Fitting an antibody to a charged surface on a quinol monooxygenase

This site on a quinol monooxygenase from Nannocystis posed a problem of mixed chemistry. Arginines and acidic residues lay side by side on its loops and helices, among alanines and glycines that offered little to grip. A binder had to cover that surface while compensating the polar groups it took away from water.

Target sequence: MAIRQVITFRVQRGAAQAFIDGFGPIIDKVRGEDGCEQYELFVGHSDPDLLVMLERWRDVAAMQGALAKHYKGPDDPSVAFFRLVEGPPTRERYEV

Starting antibody Fv: VH: QVQLVQSGAEVKKPGASVKVSCKASGYTSTDAYNNWVRQAPGQGLEWMGDIRLNTGSTQYDKKFQGRVTMTRDTSISTAYMELSRLRSDDTAVYYCARLFYDKSTKELKDVWGQGTTVTVSS VL: DIQMTQSPSFLSASVGDRVTITCRASQGISFNLAWYQQKPEKAPKRLIYAAVLLASGVPSRFSGSGSGTEFTLTISSLQPEDFATYYCQQDFRGTGTFGQGTKLEIK

Predicted structure:
């Protein structure tokens, strides 16, 4: 069952480009994974501190496998850029 | 190298207004927030508000709402803070500051003006 | 309104000491906290942003930790130039409240 996931980040004022550049290496790696159909970060048209990740996956197992490879844990330097997010991001998941 | 240069010291009477300028030089972008922070003598730092230089959109701390106006003129790389109906407890050093992302070094850089002393006395 | 409380208000220490300064937020602010150093008659200088990230050009003896409501600035080996007042600032949801400050005096 194909899955769409929408994740919304609110980033600290003035730090959006730092967040985008920090996320880029992970985005590039995840896009190369089997079952990843979309993994793209978008900047809000009217609010540059609002960012949305649009994801599409062949199935949940593909998604979980790909993300487990590239997300090392909350204290790993490769994900330090998430400290720039104000509060927890929102996540919505859909069957497609 | 980004620098913020502020206007000179001001002496004002109660009830007057003051307008402090903050001019950026060096590498600058209009896609930044210019913050205003003040410090009364012997006191801590107090955030007053910010303005997004790209849009002119402002956000003020509730303490100053109704008395403060922040503006910018992007043609001369200058932000402004105007405080009206001055009181003696508005005597302070007023700073402008920006959090600026340097894409070439991939670093967030904090840049402050030198401060502007505003003295309110009768 | 988010209130920020620093402790201690005053700290006296010797060169080479490890010092810690704490900052407590009245409600959860995630990692939205900065640490500043201010020397007399100078503008503040940001040391730490996002609670844990060292700002450019800041010596590695400075470090930040914490999240949520409790945060710590640590100087691992105090130097003579570290005599200053230190402030935390929350920047959660576009507001900016400073703590009252901690004055660090070097003996």
């Amino acid at each position: 069952m194909a899955i769409r996931q929408v994740i919304t980040f609110r980033v600290q004022r003035g730090a959006a480009q730092a967040f985008i550049d920090g996320f880029g290496p992970i985005i590039d790696k995840v896009r190369g994974e089997d079952g990843c159909e979309q993994y793209e970060l978008f900047v809000g048209h009217s609010d540059p501190d609002l960012l949305v990740m649009l994801e599409r996956w062949r199935d949940v197992a593909a998604m979980q496998g790909a993300l487990a490879k590239h997300y090392k844990g909350p204290d790993d330097p490769s994900v330090a850029f998430f400290r720039l997010v104000e509060g927890p991001p929102t996540r919505e998941r859909y069957e497609v | 190298q980004v620098q913020l240069v502020q206007s000179g010291a001001e002496v004002k009477k109660p009830g007057a207004s003051v307008k402090v300028s903050c001019k950026a030089s060096g590498y600058t972008s209009t896609d930044a927030y210019n913050n205003w922070v003040r410090q009364a003598p012997g006191q801590g730092l107090e955030w007053m508000g910010d303005i997004r230089l790209n849009t002119g959109s402002t956000q003020y701390d509730k303490k100053f709402q109704g008395r403060v106006t922040m503006t910018r003129d992007t043609s001369i790389s200058t932000a402004y803070m105007e405080l009206s109906r001055l009181r003696s407890d508005d005597t302070a050093v007023y700073y402008c500051a920006r959090l600026f992302y340097d894409k070439s070094t991939k670093e967030l850089k904090d840049v402050w003006g030198q401060g502007t002393t505003v003295t309110v006395s009768s | 309104d988010i209130q920020m409380t620093q402790s201690p208000s005053f700290l006296s220490a010797s060169v080479g000491d490890r010092v810690t300064i704490t900052c407590r937020a009245s409600q959860g602010i995630s990692f939205n906290l900065a640490w500043y150093q201010q020397k007399p008659e100078k503008a503040p200088k940001r040391l730490i942003y996002a609670a844990v990230l060292l700002a450019s050009g800041v010596p590695s003896r400075f470090s930040g930790s914490g999240s949520g409501t409790e945060f710590t600035l640590t100087i691992s080996s105090l130097q003579p130039e570290d005599f200053a007042t230190y402030y935390c600032q929350q920047d959660f949801r576009g507001t900016g409240t400073f703590g009252q400050g901690t004055k660090l005096e070097i003996k």

Every structure and effect on binding described here came from computation, not experiment. Antibody residues carry the prefix VH or VL, and target residues carry none. Numbering is sequential along each chain rather than by an antibody scheme. Each mutant was built on and compared with the incumbent, the best design so far.

The first mutant combined VH Y101P and VL A50L. The tyrosine, in CDR-H3, had lain against Q17, A18 and D21 and hydrogen-bonded to D21, while the CDR-L2 alanine touched R83. The pair was predicted to weaken binding greatly. No reliable complex emerged, so the loss could not be traced to either mutation.

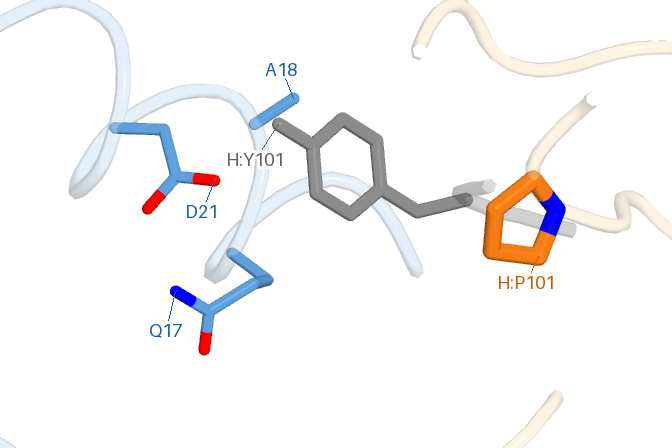
VH Y101P overlaid on the earlier design's pose near Q17, A18 and D21, with the old side chain gray, the new one orange and target residues blue. Here and below, any dashes link polar atoms that lie close in one sampled model; the text follows the consensus of the predictions, so the two can differ.

VH R52Y and VL A50E replaced a CDR-H2 arginine resting on P48 and the same alanine beside R83. These changes in the binder sharply weakened modelled binding. Again no pose was trustworthy. An acid near an arginine looked complementary, but that was not enough to carry this pair.

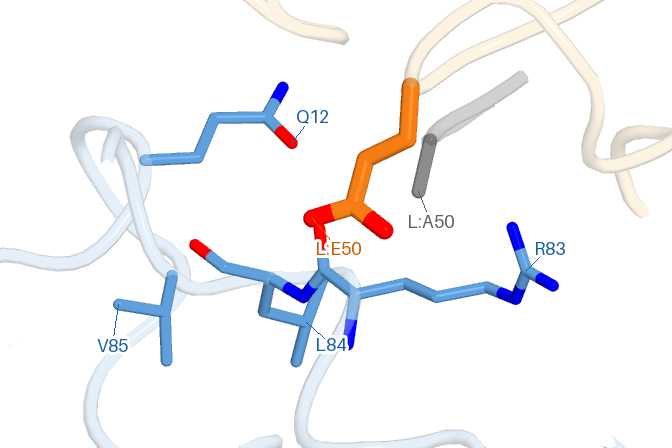
VL A50E with Q12, R83, L84 and V85.

VL F31D and VL D91V changed a CDR-L1 ring lying on R83 and a CDR-L3 aspartate that grazed Q12 and E86. For this mutant, predicted affinity held steady, and the starting design stayed. VL D31 formed a salt bridge with R83, VL V91 remained peripheral, and VL F92 lost its contact with E86. The new charge pair may simply have offset the lost packing.

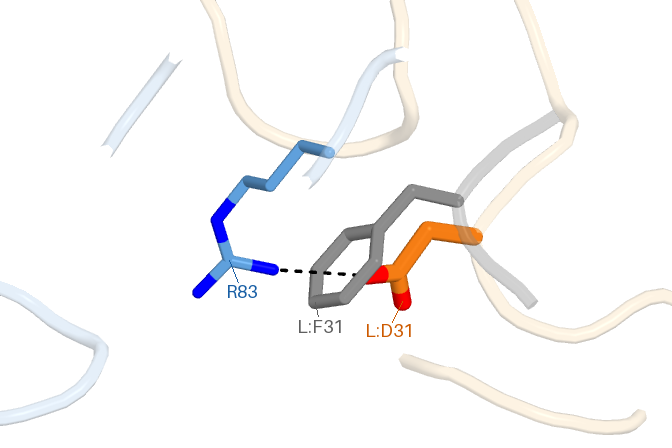
VL F31D with R83.

VL D91G alone removed that aspartate's side chain from the vicinity of Q12 and E86. Compared with the incumbent, it produced about equivalent computed binding and was not kept. The glycine only skimmed E86. Elsewhere, hydrogen bonds appeared to E86 and the G87 backbone, and VL L53 met L84, so extra contacts did not by themselves mean a better design.

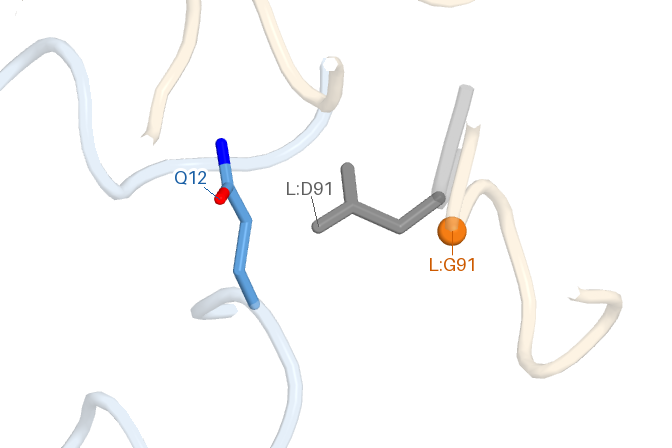
VL D91G with Q12.

VH D110I and VL N32S altered a CDR-H3 aspartate with no lasting target contact and a CDR-L1 asparagine set against Q12 and E86. Together they strengthened predicted binding, and this mutant became the incumbent. VL S32 hydrogen-bonded to E86, while VH I110 stayed off the target. VH D50 gained packing against R13, but VH Y33 lost its bond to D49, VH L108 left A18, and VL D91 now sat near the similarly charged E86. A short hydroxyl plausibly suited the glutamate, although neither mutation was tested alone.

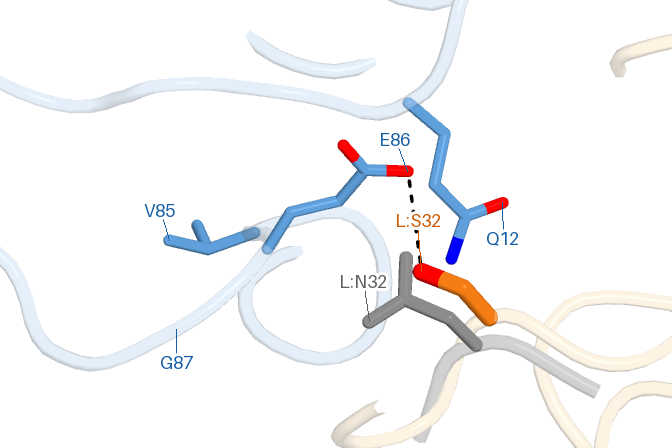
VL N32S with Q12, V85, E86 and G87.

VL S30Q lengthened a serine that had brushed V85, E86 and G87. This CDR-L1 mutation in the binder was predicted to weaken binding. The glutamine pressed against E86 and G87 and bonded to the G87 backbone, but packing was lost between VL A50 and R83 and between VH D50 and R13. The longer side chain may have won its local contacts at the expense of the wider fit.

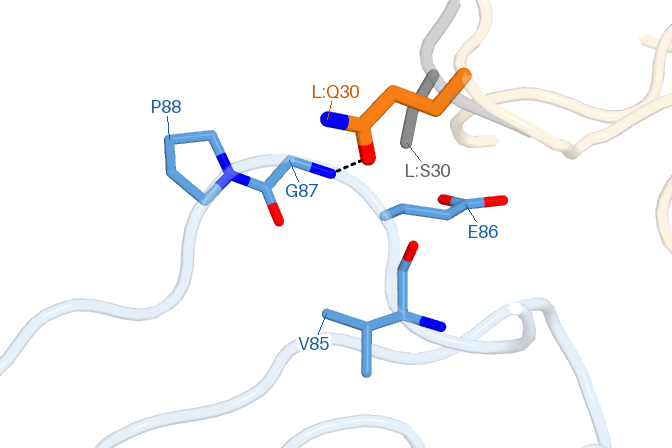
VL S30Q with V85, E86, G87 and P88.

VH D50E and VL F92L changed the CDR-H2 aspartate that packed and formed a salt bridge with R13, and the CDR-L3 ring against E86. For this mutant, computed affinity declined. The glutamate kept the salt bridge without the packing, VH L99 came against R13, and VL L92 still touched E86. Either a longer acid or a missing ring could have spoiled the fit.

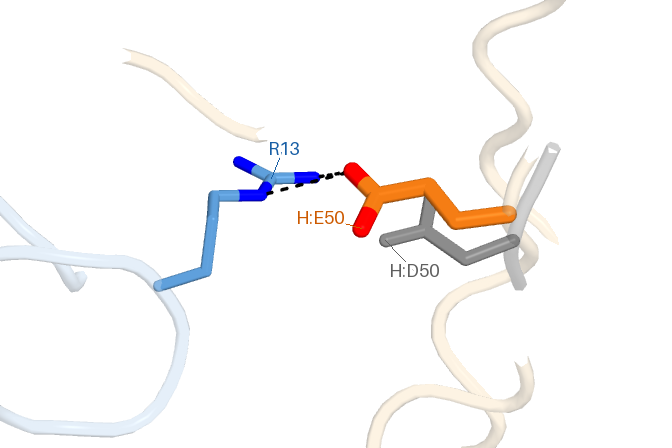
VH D50E with R13.

VH K103E reversed the charge of a CDR-H3 lysine paired with D21. Relative to the incumbent, it gave much the same predicted binding and was not adopted. The glutamate made no stable contact, but VH K106 took over the salt bridge, and VL R93 engaged E86 more closely. A second lysine on the loop probably made the first dispensable.

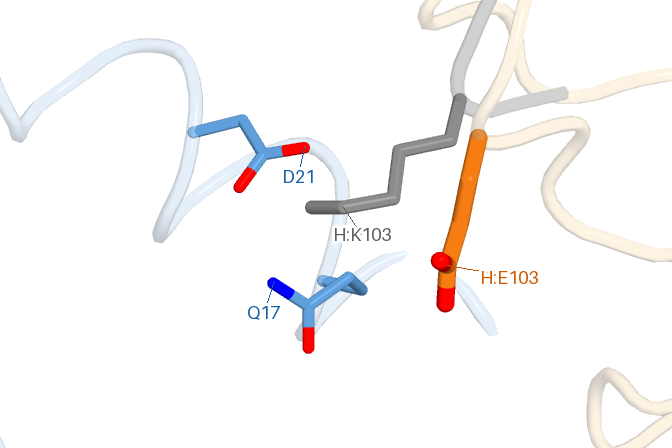
VH K103E with Q17 and D21.

VH D50E returned with VH R52V, altering the partners of R13 and P48, respectively. The combination greatly weakened modelled binding. VH E50 kept both packing and salt bridge with R13, but the valine lost hold of P48, and VH K103 parted from D21. Losing the arginine's reach was a plausible cause, though the glutamate, present in both of these weaker mutants, could have contributed.

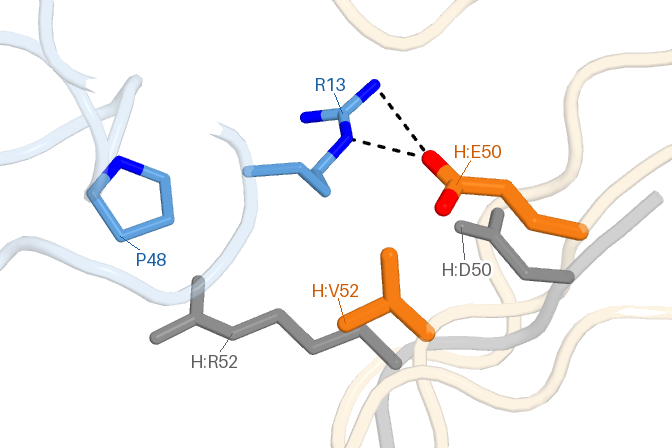
VH D50E and VH R52V with R13 and P48.

VL S32I and VL A50K replaced the serine bonded to E86 and the alanine against R83. These bulkier residues in the binder were predicted to weaken binding severely, and no dependable pose was found. Isoleucine could not supply the hydroxyl, and lysine would have brought positive charge toward R83. Every mutant that enlarged VL A50 had fared badly, suggesting limited room, but each had carried a second mutation.

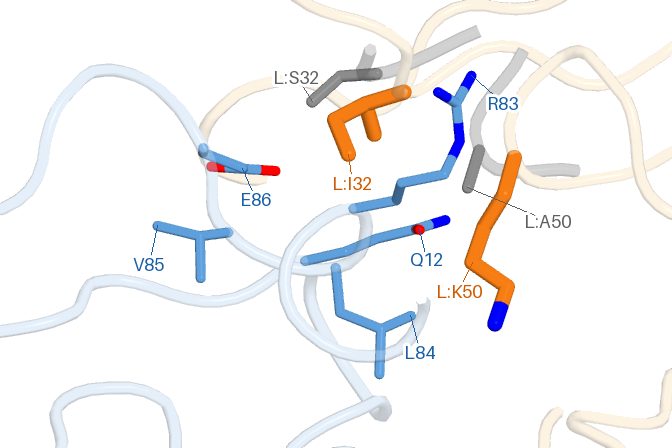
VL S32I and VL A50K with Q12, R83, L84, V85 and E86.

VL S30K revisited the serine at the edge of V85, E86 and G87. For this mutant, expected affinity fell. The lysine lay against E86 and G87 without forming a salt bridge, and VL A50 again lost R83. Glutamine had cost the same contact, so length seemed a likelier problem than charge.

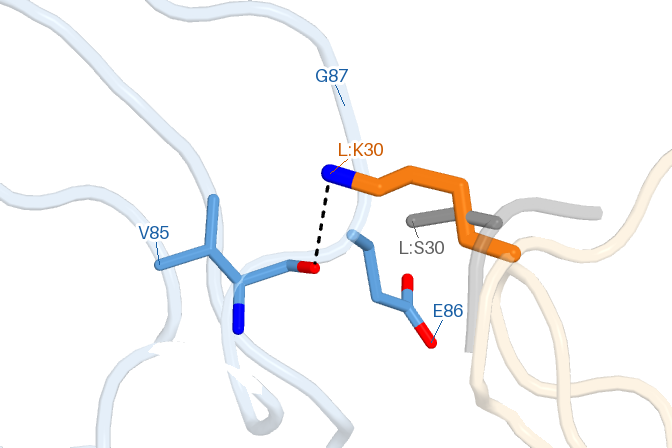
VL S30K with V85, E86 and G87.

VH Q59D and VH L108Q changed a CDR-H2 glutamine that scarcely reached R13 and a CDR-H3 leucine covering A15. Against the incumbent, they produced far looser predicted binding. Yet the aspartate formed a salt bridge with R13, the new glutamine bonded to the backbone of R13 and G14, and VH Y33 regained D49. These polar contacts may not have repaid the cost of shedding water and giving up the nonpolar contact with A15.

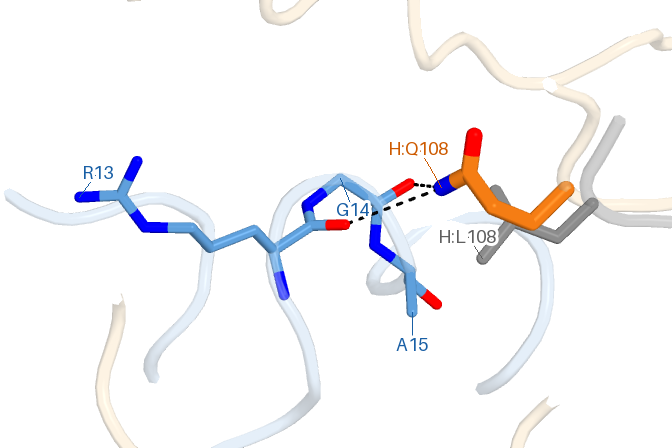
VH L108Q with R13, G14 and A15.

VL D91S replaced the aspartate that now lay close to E86. The mutation strengthened computed binding and was carried forward. The serine hardly touched E86, while VL S32 gained packing against Q12. Relief of charge repulsion was the likely benefit. Valine and glycine had removed the same charge without a gain, but in the starting design, before the two acids had drawn together.

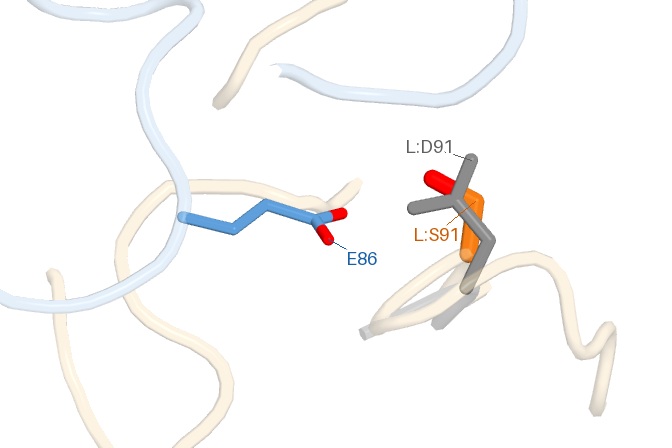
VL D91S with E86.

VL F31Y and VL L53F changed the ring on R83 and a CDR-L2 leucine just within reach of A80. These aromatic substitutions in the binder strengthened predicted binding, and both entered the incumbent. The tyrosine stayed on R83 and the phenylalanine settled onto A80, although VL S30 lost packing with E86 and VL A50 with R83. The larger side chain may have filled a gap over A80, but its share of the gain could not be separated from the tyrosine's.

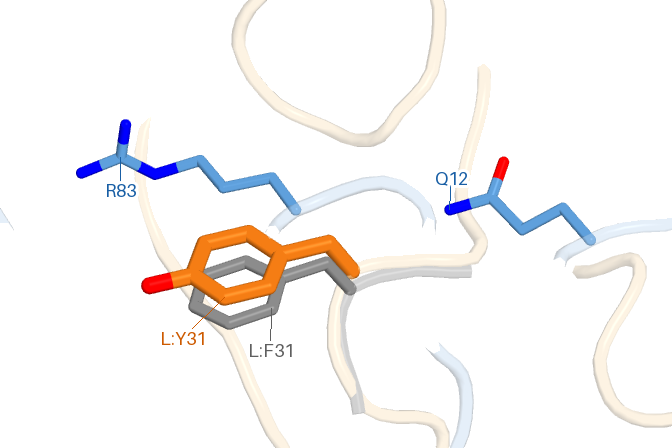
VL F31Y with Q12 and R83.

VH Y101T shortened the tyrosine that spanned Q17, A18 and D21. For this mutant, modelled affinity dropped steeply. Threonine kept Q17 and A18 and bonded to the G14 backbone, but lost both packing and hydrogen bond with D21. New contacts elsewhere, including VH K106 against D21, did not compensate. The tyrosine apparently mattered because it could both cover the helix and deliver a hydroxyl to the acid.

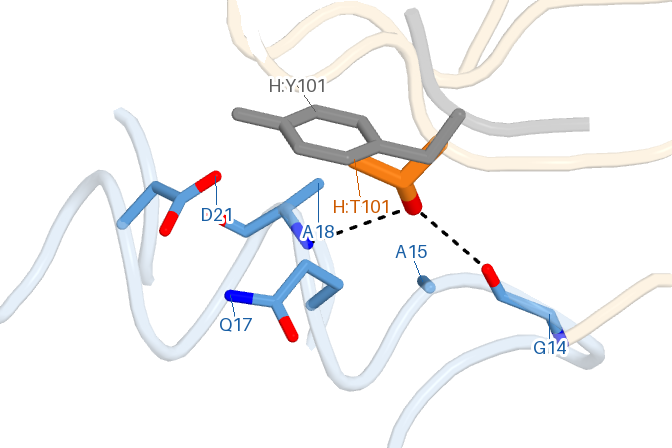
VH Y101T with G14, A15, Q17, A18 and D21.

VL V52P and VL G94Y replaced a CDR-L2 valine against R83 and a CDR-L3 glycine in faint contact with R13. Compared with the incumbent, they produced looser computed binding. Proline still met R83, and tyrosine added a hydrogen bond to R10, so the contacts did not explain the decline. Adding a proline or removing a glycine may have strained a loop.

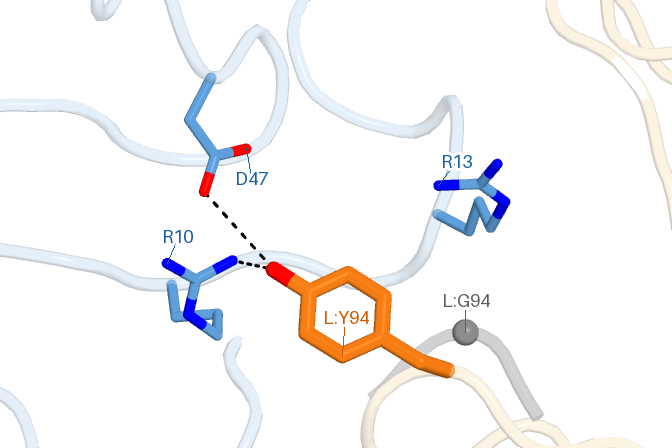
VL G94Y with R10, R13 and D47.

VL F53L and VL F92Y returned the ring on A80 to leucine and added a hydroxyl to the ring on E86. The pair was predicted to weaken binding. The leucine made no consistent contact, while the tyrosine lay on E86 without a new hydrogen bond. This supported a role for VL F53, without isolating it.

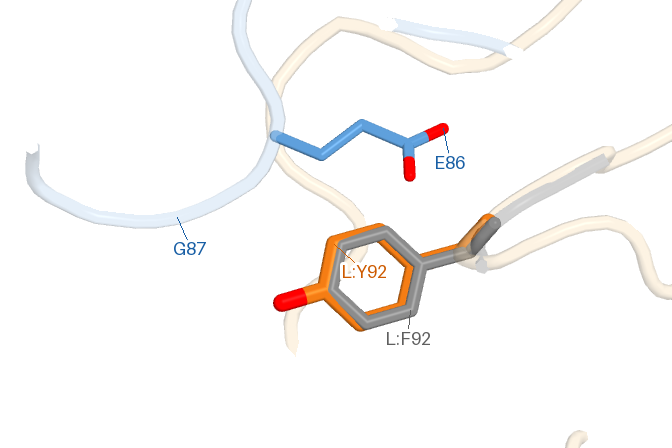
VL F92Y with E86 and G87.

The best design overall carried VH D110I, VL F31Y, VL N32S, VL L53F and VL D91S. Its predicted binding was far better than that of the starting antibody, and its interface was modelled with confidence.

Final sequence: VH: QVQLVQSGAEVKKPGASVKVSCKASGYTSTDAYNNWVRQAPGQGLEWMGDIRLNTGSTQYDKKFQGRVTMTRDTSISTAYMELSRLRSDDTAVYYCARLFYDKSTKELKIVWGQGTTVTVSS VL: DIQMTQSPSFLSASVGDRVTITCRASQGISYSLAWYQQKPEKAPKRLIYAAVFLASGVPSRFSGSGSGTEFTLTISSLQPEDFATYYCQQSFRGTGTFGQGTKLEIK

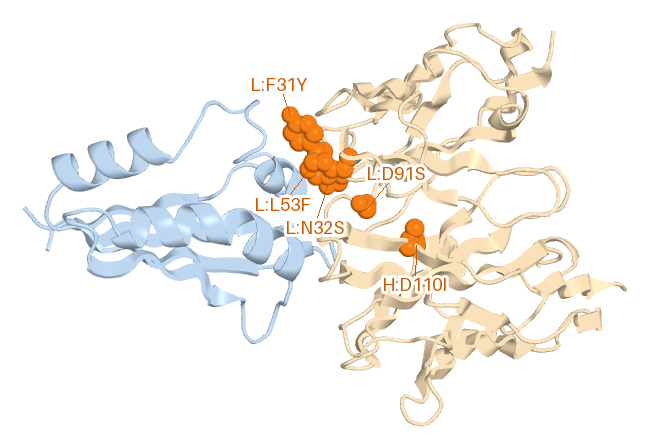
The whole final complex, with the target pale blue, the binder pale orange and side chains that differ from the start as orange spheres.

On the heavy chain, the predictions most clearly favored tyrosine at VH 101, lying along Q17 and A18 and bonding to D21. On evidence from paired mutations, they also favored a short acid at VH 50 for R13, arginine at VH 52 for P48, and a nonpolar side chain at VH 108 for A15. VH Y33 covered R13 and G14 but was never varied.

On the light chain, they favored small neutral residues around E86 and G87, with serines at VL 30, VL 32 and VL 91. Aromatic rings lay beside them in the best design, VL Y31 on R83, VL F53 on A80 and VL F92 on E86, while VL V52 touched R83 and VL R93 formed a salt bridge with E86. The predictions argued against long side chains at VL 30, an acid close to E86 and, less certainly, bulk at VL 50. They also gave no reward for trading established packing for an extra hydrogen bond or salt bridge at VH 108 or VL 31.